The target is the archaeal large ribosomal subunit protein eL20.

Target sequence: MKAYRVVGKFPNGRTIQDFSQDVVATDEDDARHRVESSFGSRHRVTRRAMNIASIEQIDPATSTEPKVISAFRDGAPSAPAASSEEE

Starting binder sequence: SYEDVVDEFDDAAEEFAKIGIEAKIVFYIVVEEIVEYAEKNGISKEKVKEKLDELKDTIKEYVKNGEYEEAFKYADEIIKEL

Predicted structure:
């Protein structure tokens, strides 16, 4: 599993907004599918119109996303503050 | 529900995507605003589809030129005609 930063755009009313979402995935295609799935519960126009501009593999230590932090806590090079609690 | 009206324009939206990400987004904003107005005011699905088919080429020209506000103003004019 790797960490990816997915960047794109979506509508909010007549405003086009940027998004940046960090996800844990096996590759870029998996990261794309996970982000698209996360938009599946949003308003239909947001889900339909959202668009991914880039997908980049990142160092998990640079992420503040709880799911990324949790996924790399055990054995992670950046040793989360909570790693000593596993026992 | 009027979601099937929006669905009929997914193919047109992909043509906008060839222009750019923001062009596709602008098109969907326009479609949704017109569909929501029609749903709220009881305008028939067939009339809405007809109006959306008529407007899409004009919206495409606006977004090709980066004229997003003009696209939205045109959508406002279409809503007045419903």
């Amino acid at each position: 599993m790797k960490a990816y930063r997915v960047v794109g755009k979506f509508p909010n009313g007549r405003t086009i907004q940027d998004f940046s979402q960090d996800v844990v995935a096996t590759d870029e295609d998996d990261a794309r599918h996970r982000v698209e799935s996360s938009f599946g519960s949003r308003h239909r126009v947001t889900r339909r119109a959202m668009n991914i501009a880039s997908i980049e593999q990142i160092d998990p230590a640079t992420s503040t996303e709880p799911k990324v932090i949790s996924a790399f806590r055990d054995g992670a090079p950046s040793a989360p503050a909570a790693s000593s609690e596993e026992e | 529900s009027y979601e099937d009206v929006v669905d009929e324009f997914d193919d047109a939206a992909e043509e906008f995507a060839k222009i750019g990400i923001e062009a596709k987004i602008v098109f969907y904003i326009v479609v949704e605003e017109i569909v929501e107005y029609a749903e709220k005011n009881g305008i028939s699905k067939e009339k809405v589809k007809e109006k959306l088919d008529e407007l899409k080429d004009t919206i495409k020209e606006y977004v090709k030129n980066g004229e997003y506000e003009e696209a939205f103003k045109y959508a406002d004019e279409i809503i007045k005609e419903l």

Every structure here is computed, and each gain or loss in binding is likewise an estimate, not a measurement.

## Trial 1

What happens when the starting binder takes on E32Y and K49R?

The pair is expected to help. On binder helix 2, E32 forms a salt bridge with target R44 and touches V45. Y32 rests against both, and also contacts and hydrogen-bonds to target R48, while binder E36 gains a bridge to R44. An aromatic ring plausibly suits these long arginine side chains. Position 49, on helix 3, has no lasting target contact either way, so Y32 is the likelier contributor. Both mutations carry forward into the best design so far.

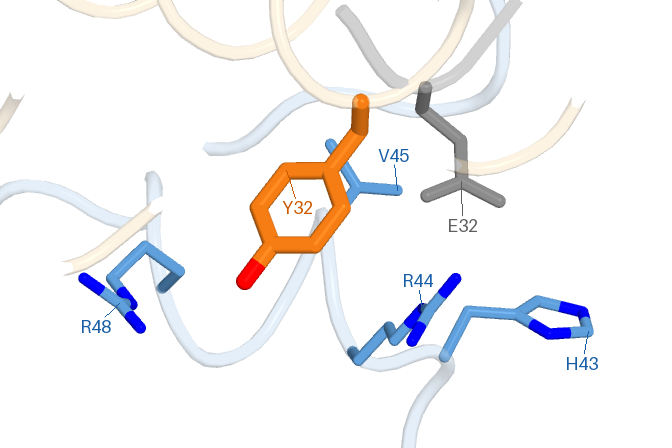
E32Y beside target R44, V45 and R48, with the old side chain gray, the new one orange and target residues blue. Dashes in these pictures mark polar contacts in a single prediction; some don't hold up in repeat predictions, and the text doesn't count them.

## Trial 2

How does the best design so far respond to D10K and E39R?

It becomes a poorer predicted binder. D10, on binder helix 1, loses its salt bridge to target R48, and the lysine finds no stable partner. On helix 2, E39R replaces a bridge to target R44 with a positive charge close to that arginine. Lost attraction and added repulsion probably both matter.

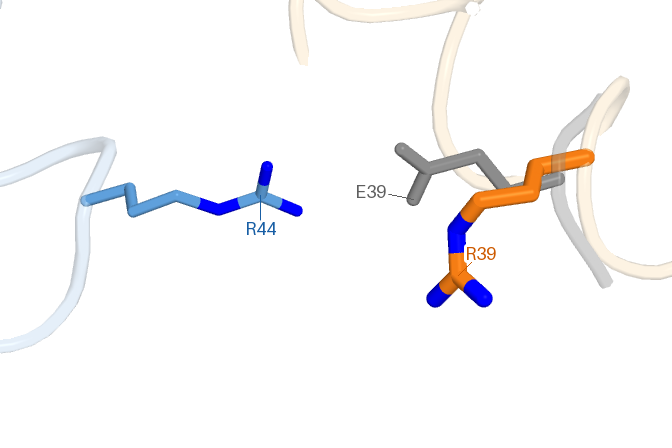
Binder mutation E39R near target R44.

## Trial 3

What is the effect of combining Y32E with E39A?

This combination is expected to hurt. Binder Y32 lies against target R44, V45 and R48, whereas the glutamate holds no consistent contact. A39 cannot replace the salt bridge from E39 to R44. The bridges from binder E3 to R48 and E36 to R44 also disappear, suggesting that the whole patch loosens.

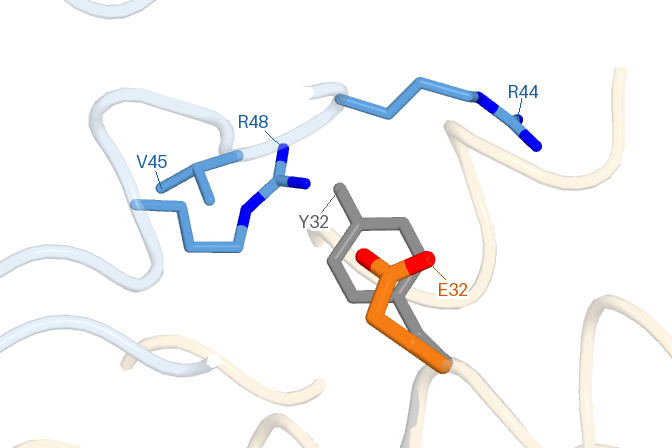
Binder mutation Y32E with target R44, V45 and R48.

## Trial 4

Do K24L and E36K, both on helix 2, make a difference?

They yield a poorer predicted binder. Binder position 24 only grazes target N51, as either lysine or leucine. The clearer change is at 36, where glutamate pairs with target R44 but lysine hardly reaches it. Reversing this charge is the more likely cause.

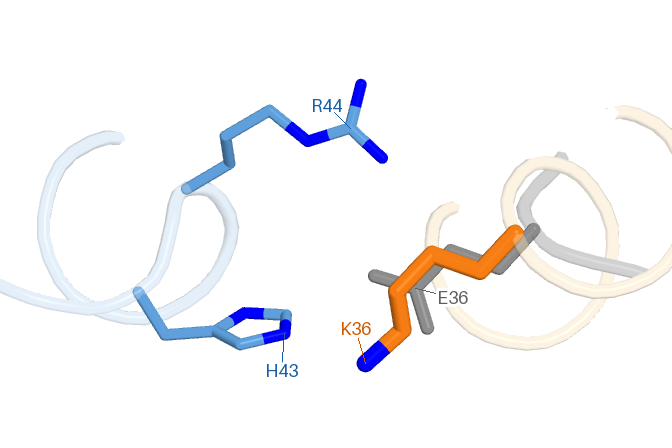
Binder mutation E36K near target H43 and R44.

## Trial 5

How do E3R and F72L fare together?

They are expected to hurt binding. E3, on binder helix 1, bridges to target R44 and R48; R3 instead brings a like charge near R48. On helix 4, L72 touches target R14 just as F72 does, though without an aromatic face. Binder I25 gains contact with target F10, but this apparently does not make up for the changes.

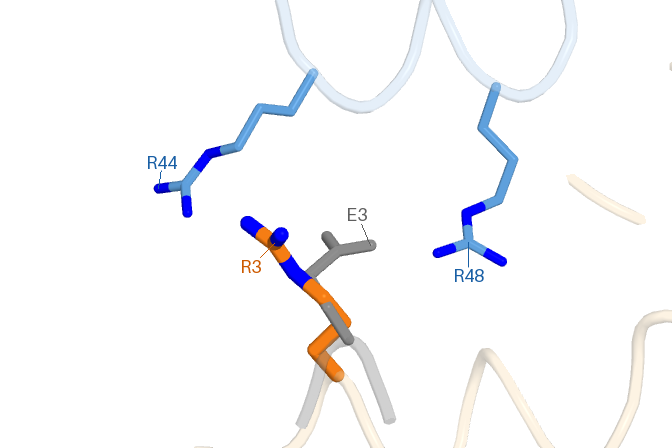
Binder mutation E3R beside target R44 and R48.

## Trial 6

What follows from E22Y and D76H?

The result is a much poorer predicted binder. On binder helix 2, Y22 keeps the contacts that E22 makes with target strand residues K9 and I16, but cannot form its salt bridge to K9. On helix 4, H76 merely brushes target R14, a loop residue that D76 pairs with. Nearness alone seems a poor substitute for complementary charge.

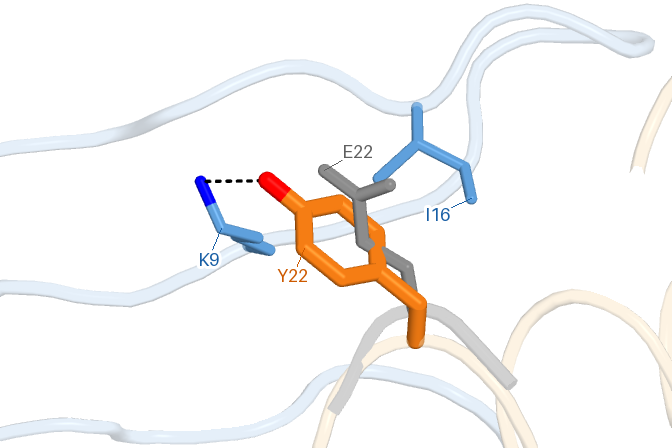
Binder mutation E22Y against target K9 and I16.

## Trial 7

What comes of shortening two side chains with I21V and V63A?

The shortened version is a better predicted binder. I21, on binder helix 2, touches target K9, N51 and A53, while V21 keeps only N51. Position 63, on helix 3, makes no regular target contact in either form. These contacts do not explain the gain. Both mutations join the best design so far.

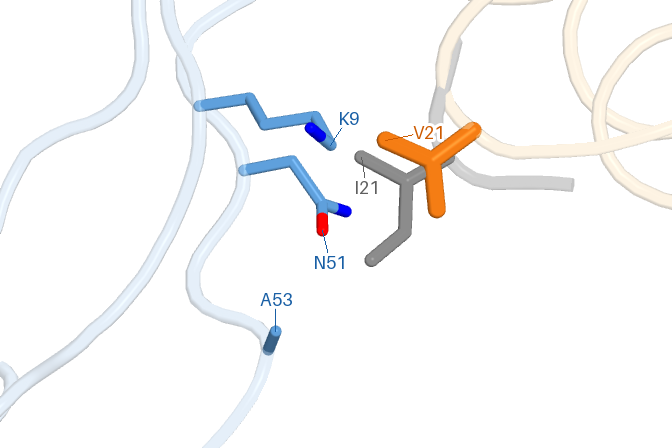
Binder mutation I21V with target K9, N51 and A53.

## Trial 8

Where do Y32L and E36D leave the design?

They leave it a poorer predicted binder. Binder L32 still meets target V45 and R48, but loses the tyrosine's contact with R44 and its hydrogen bond to R48. D36 preserves the salt bridge to R44. This points toward position 32, where hydrophobicity alone may be insufficient, although the shorter acid could also contribute.

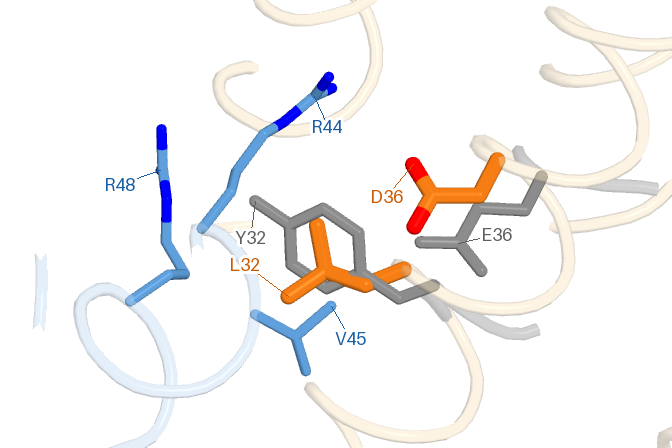
Binder mutations Y32L and E36D facing target R44, V45 and R48.

## Trial 9

What do D10E and G20S do?

Together they are expected to help. Binder D10 forms a salt bridge with target R48, yet the longer E10 only skims that residue. Position 20 sits in a binder loop and has no persistent target contact before or after. The contacts offer no explanation, and neither mutation can be credited alone. Both become part of the best design so far.

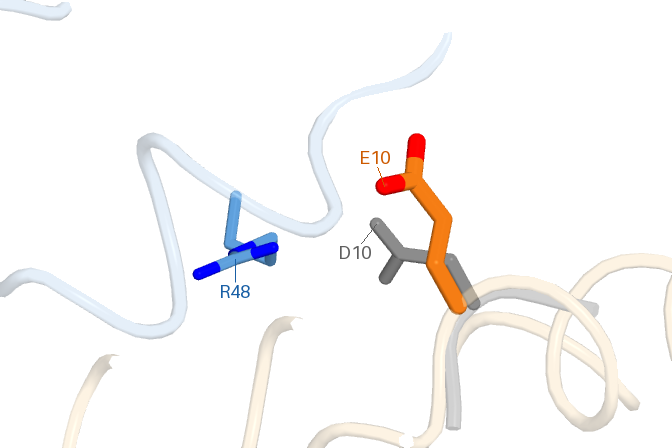
Binder mutation D10E near target R48.

## Trial 10

How does the binder take to glutamine at two positions, E22Q and F72Q?

The change is expected to hurt considerably. Binder Q22 is close to glutamate in shape and still touches target K9 and I16, but the salt bridge to K9 is gone. Q72 stays against target R14 without a ring to lay along the arginine. Either loss could underlie the drop.

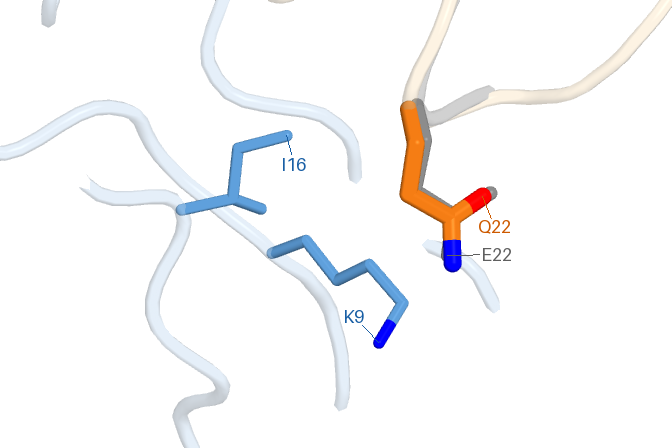
Binder mutation E22Q beside target K9 and I16.

## Trial 11

What if V21I is paired with F72L?

That makes a far poorer predicted binder. Binder position 21 touches target N51 with either side chain, and position 72 likewise stays on target R14, so the contacts alone do not explain it. The pair reverses one mutation from trial 7 and repeats one from trial 5, which is consistent with a preference for valine at 21, phenylalanine at 72, or both.

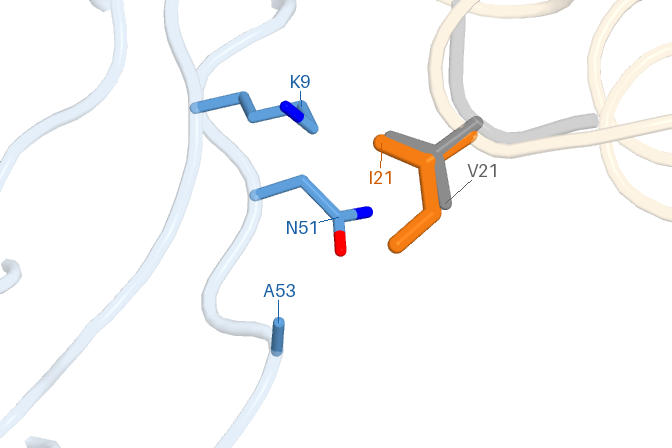
Binder mutation V21I with target K9, N51 and A53.

## Trial 12

What becomes of the complex with I29W and F72D?

These mutations are expected to hurt badly. Beforehand, I29 on binder helix 2 nestles against target P11 and R14, and F72 also leans on R14. Afterward, the binder cannot be placed reliably, so its new contacts are unknown. Tryptophan may be too bulky here, and aspartate may be a poor replacement for the ring despite its complementary charge.

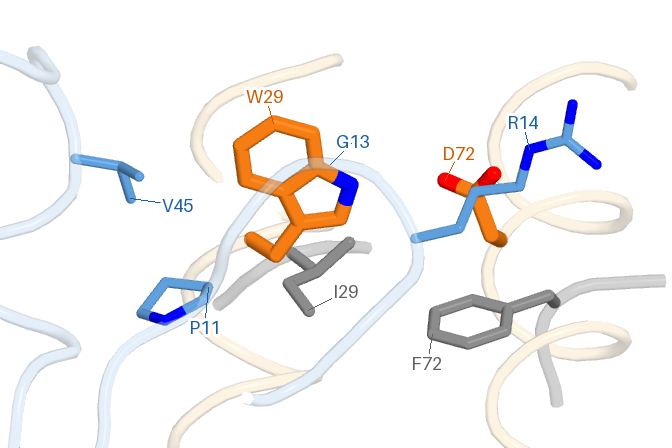
Binder mutations I29W and F72D with target P11, G13, R14 and V45, in an uncertain pose.

## Trial 13

How does Y32E perform alongside E36D?

This variant is a poorer predicted binder. Binder E32 retains only the contact with target V45, giving up R44 and the hydrogen bond to R48, while D36 still bridges to R44. New contacts from binder E3, Y28 and I29 to target R44, V45 and G13, respectively, do not appear to compensate. As in trials 3 and 8, the missing tyrosine is a plausible cause.

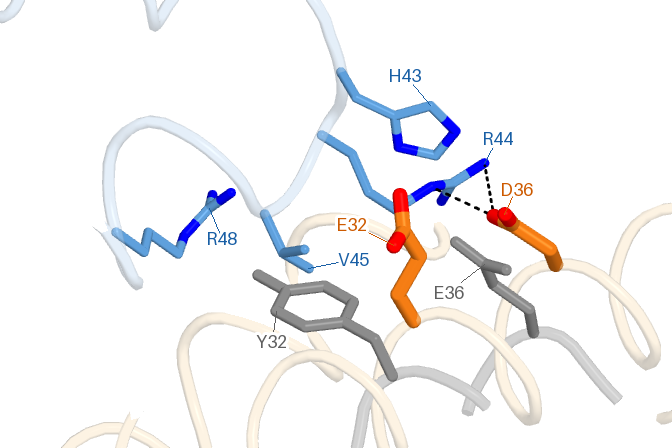
Binder mutations Y32E and E36D near target R44, V45 and R48.

## Trial 14

What is the outcome of E39D with F72W?

The two are expected to hurt. Binder D39 keeps the negative charge but loses the salt bridge to target R44, perhaps because it is too short. W72 lies against target R14 as phenylalanine does. The lost bridge is the visible cost, though the larger ring may also fit less well.

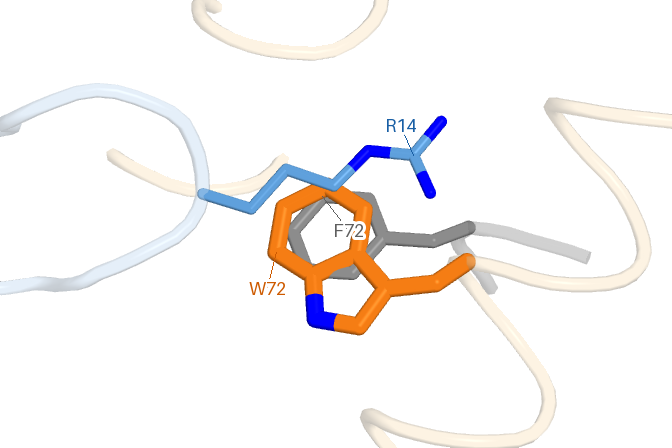
Binder mutation F72W against target R14.

## Trial 15

How do the neighboring mutations Y28F and I29E play out?

They produce a much poorer predicted binder. On binder helix 2, F28 preserves the tyrosine's contacts with target R48 and A49. E29 leaves target P11 and touches G13 and R14, without forming a salt bridge. Binder E10 gains a bridge to R48, but exchanging a nonpolar contact with proline for an unpaired charge probably outweighs it.

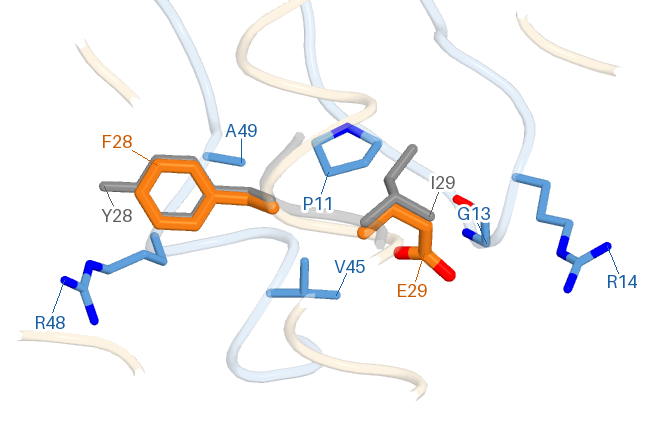
Binder mutations I29E and Y28F with target P11, G13, R14, R48 and A49.

## Trial 16

What do the neutral replacements E3M and E36Q bring?

They are expected to hurt binding. Binder M3 touches target R44 and R48 but cannot make the glutamate's salt bridges, and Q36 no longer holds on to R44. Binder V6 also loses contact with R48, while Y32 loses its R44 contact and its hydrogen bond to R48. The acids may therefore help position the arginines for neighboring binder residues.

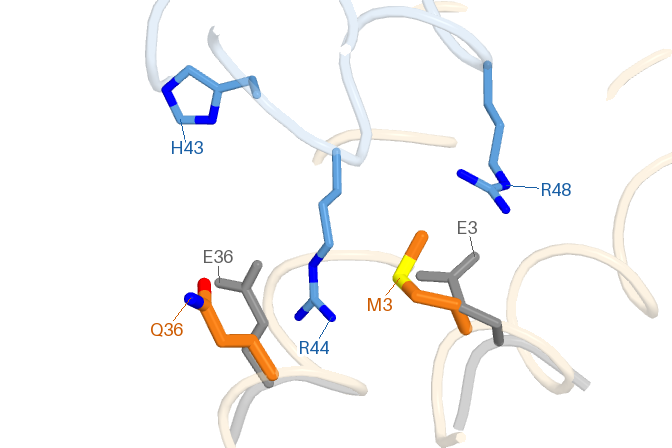
Binder mutations E3M and E36Q near target R44 and R48.

## Trial 17

What results from E3K together with I25E?

The design becomes a far poorer predicted binder. Binder K3 loses the bridges to target R44 and R48 and settles on no other partner. On helix 2, E25 keeps the isoleucine's contacts with target K9, P11 and I16 and adds F10 and A49, but forms no salt bridge. Placing an unpaired charge on this largely nonpolar surface is probably costly, however many residues it touches.

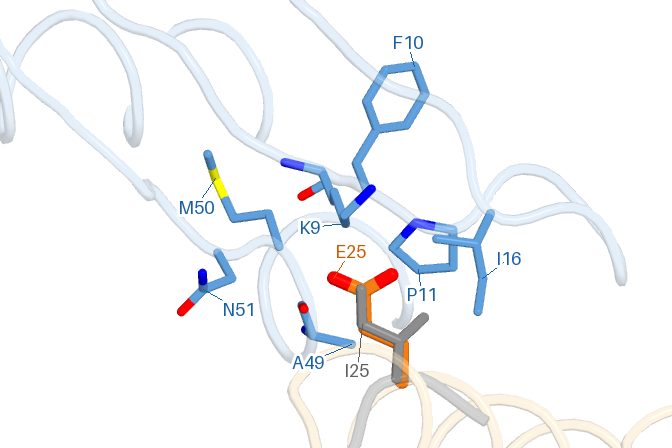
Binder mutation I25E among target K9, F10, P11, I16 and A49.

## What the predictions favor

The best design overall comes from trial 9 and carries D10E, G20S, I21V, E32Y, K49R and V63A. It is a far better predicted binder than the start, and its interface is modelled with confidence.

Final binder sequence: SYEDVVDEFEDAAEEFAKISVEAKIVFYIVVYEIVEYAEKNGISKEKVREKLDELKDTIKEYAKNGEYEEAFKYADEIIKEL

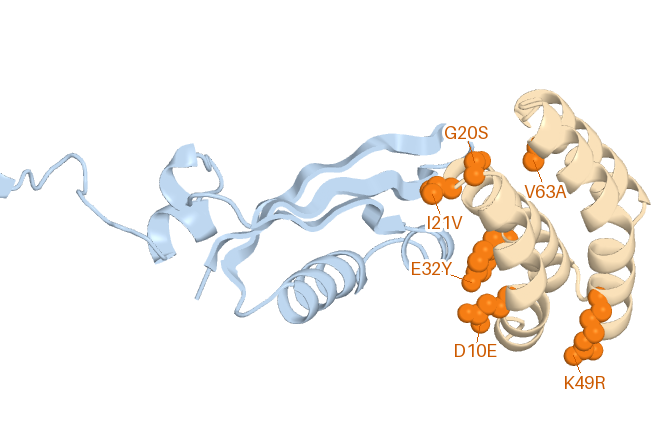
The whole final complex, with the target pale blue, the binder pale orange and side chains that differ from the start as orange spheres.

Because the mutations come in pairs, preferences at single positions remain inferences. The predictions favor acids facing the target's positive residues: binder E3, D7, E36 and E39 around R44 and R48, E22 at K9, and E33 and D76 at R14. Aspartate keeps the bridge at 36 but not at 39.

Among these charges, the favored binder places Y32 across target R44, V45 and R48, with its hydrogen bond to R48. Binder Y28 covers target R48 and A49, V6 touches R48, and F72 lies against R14. Nonpolar, branched side chains fill out the interface: binder I25 against target K9, P11 and I16, I29 against P11 and R14, and the smaller V21 beside N51.

The predictions argue against neutralizing or reversing the bridging acids, putting charge at binder positions 25 or 29, adding bulk at 29, or replacing Y32 or F72.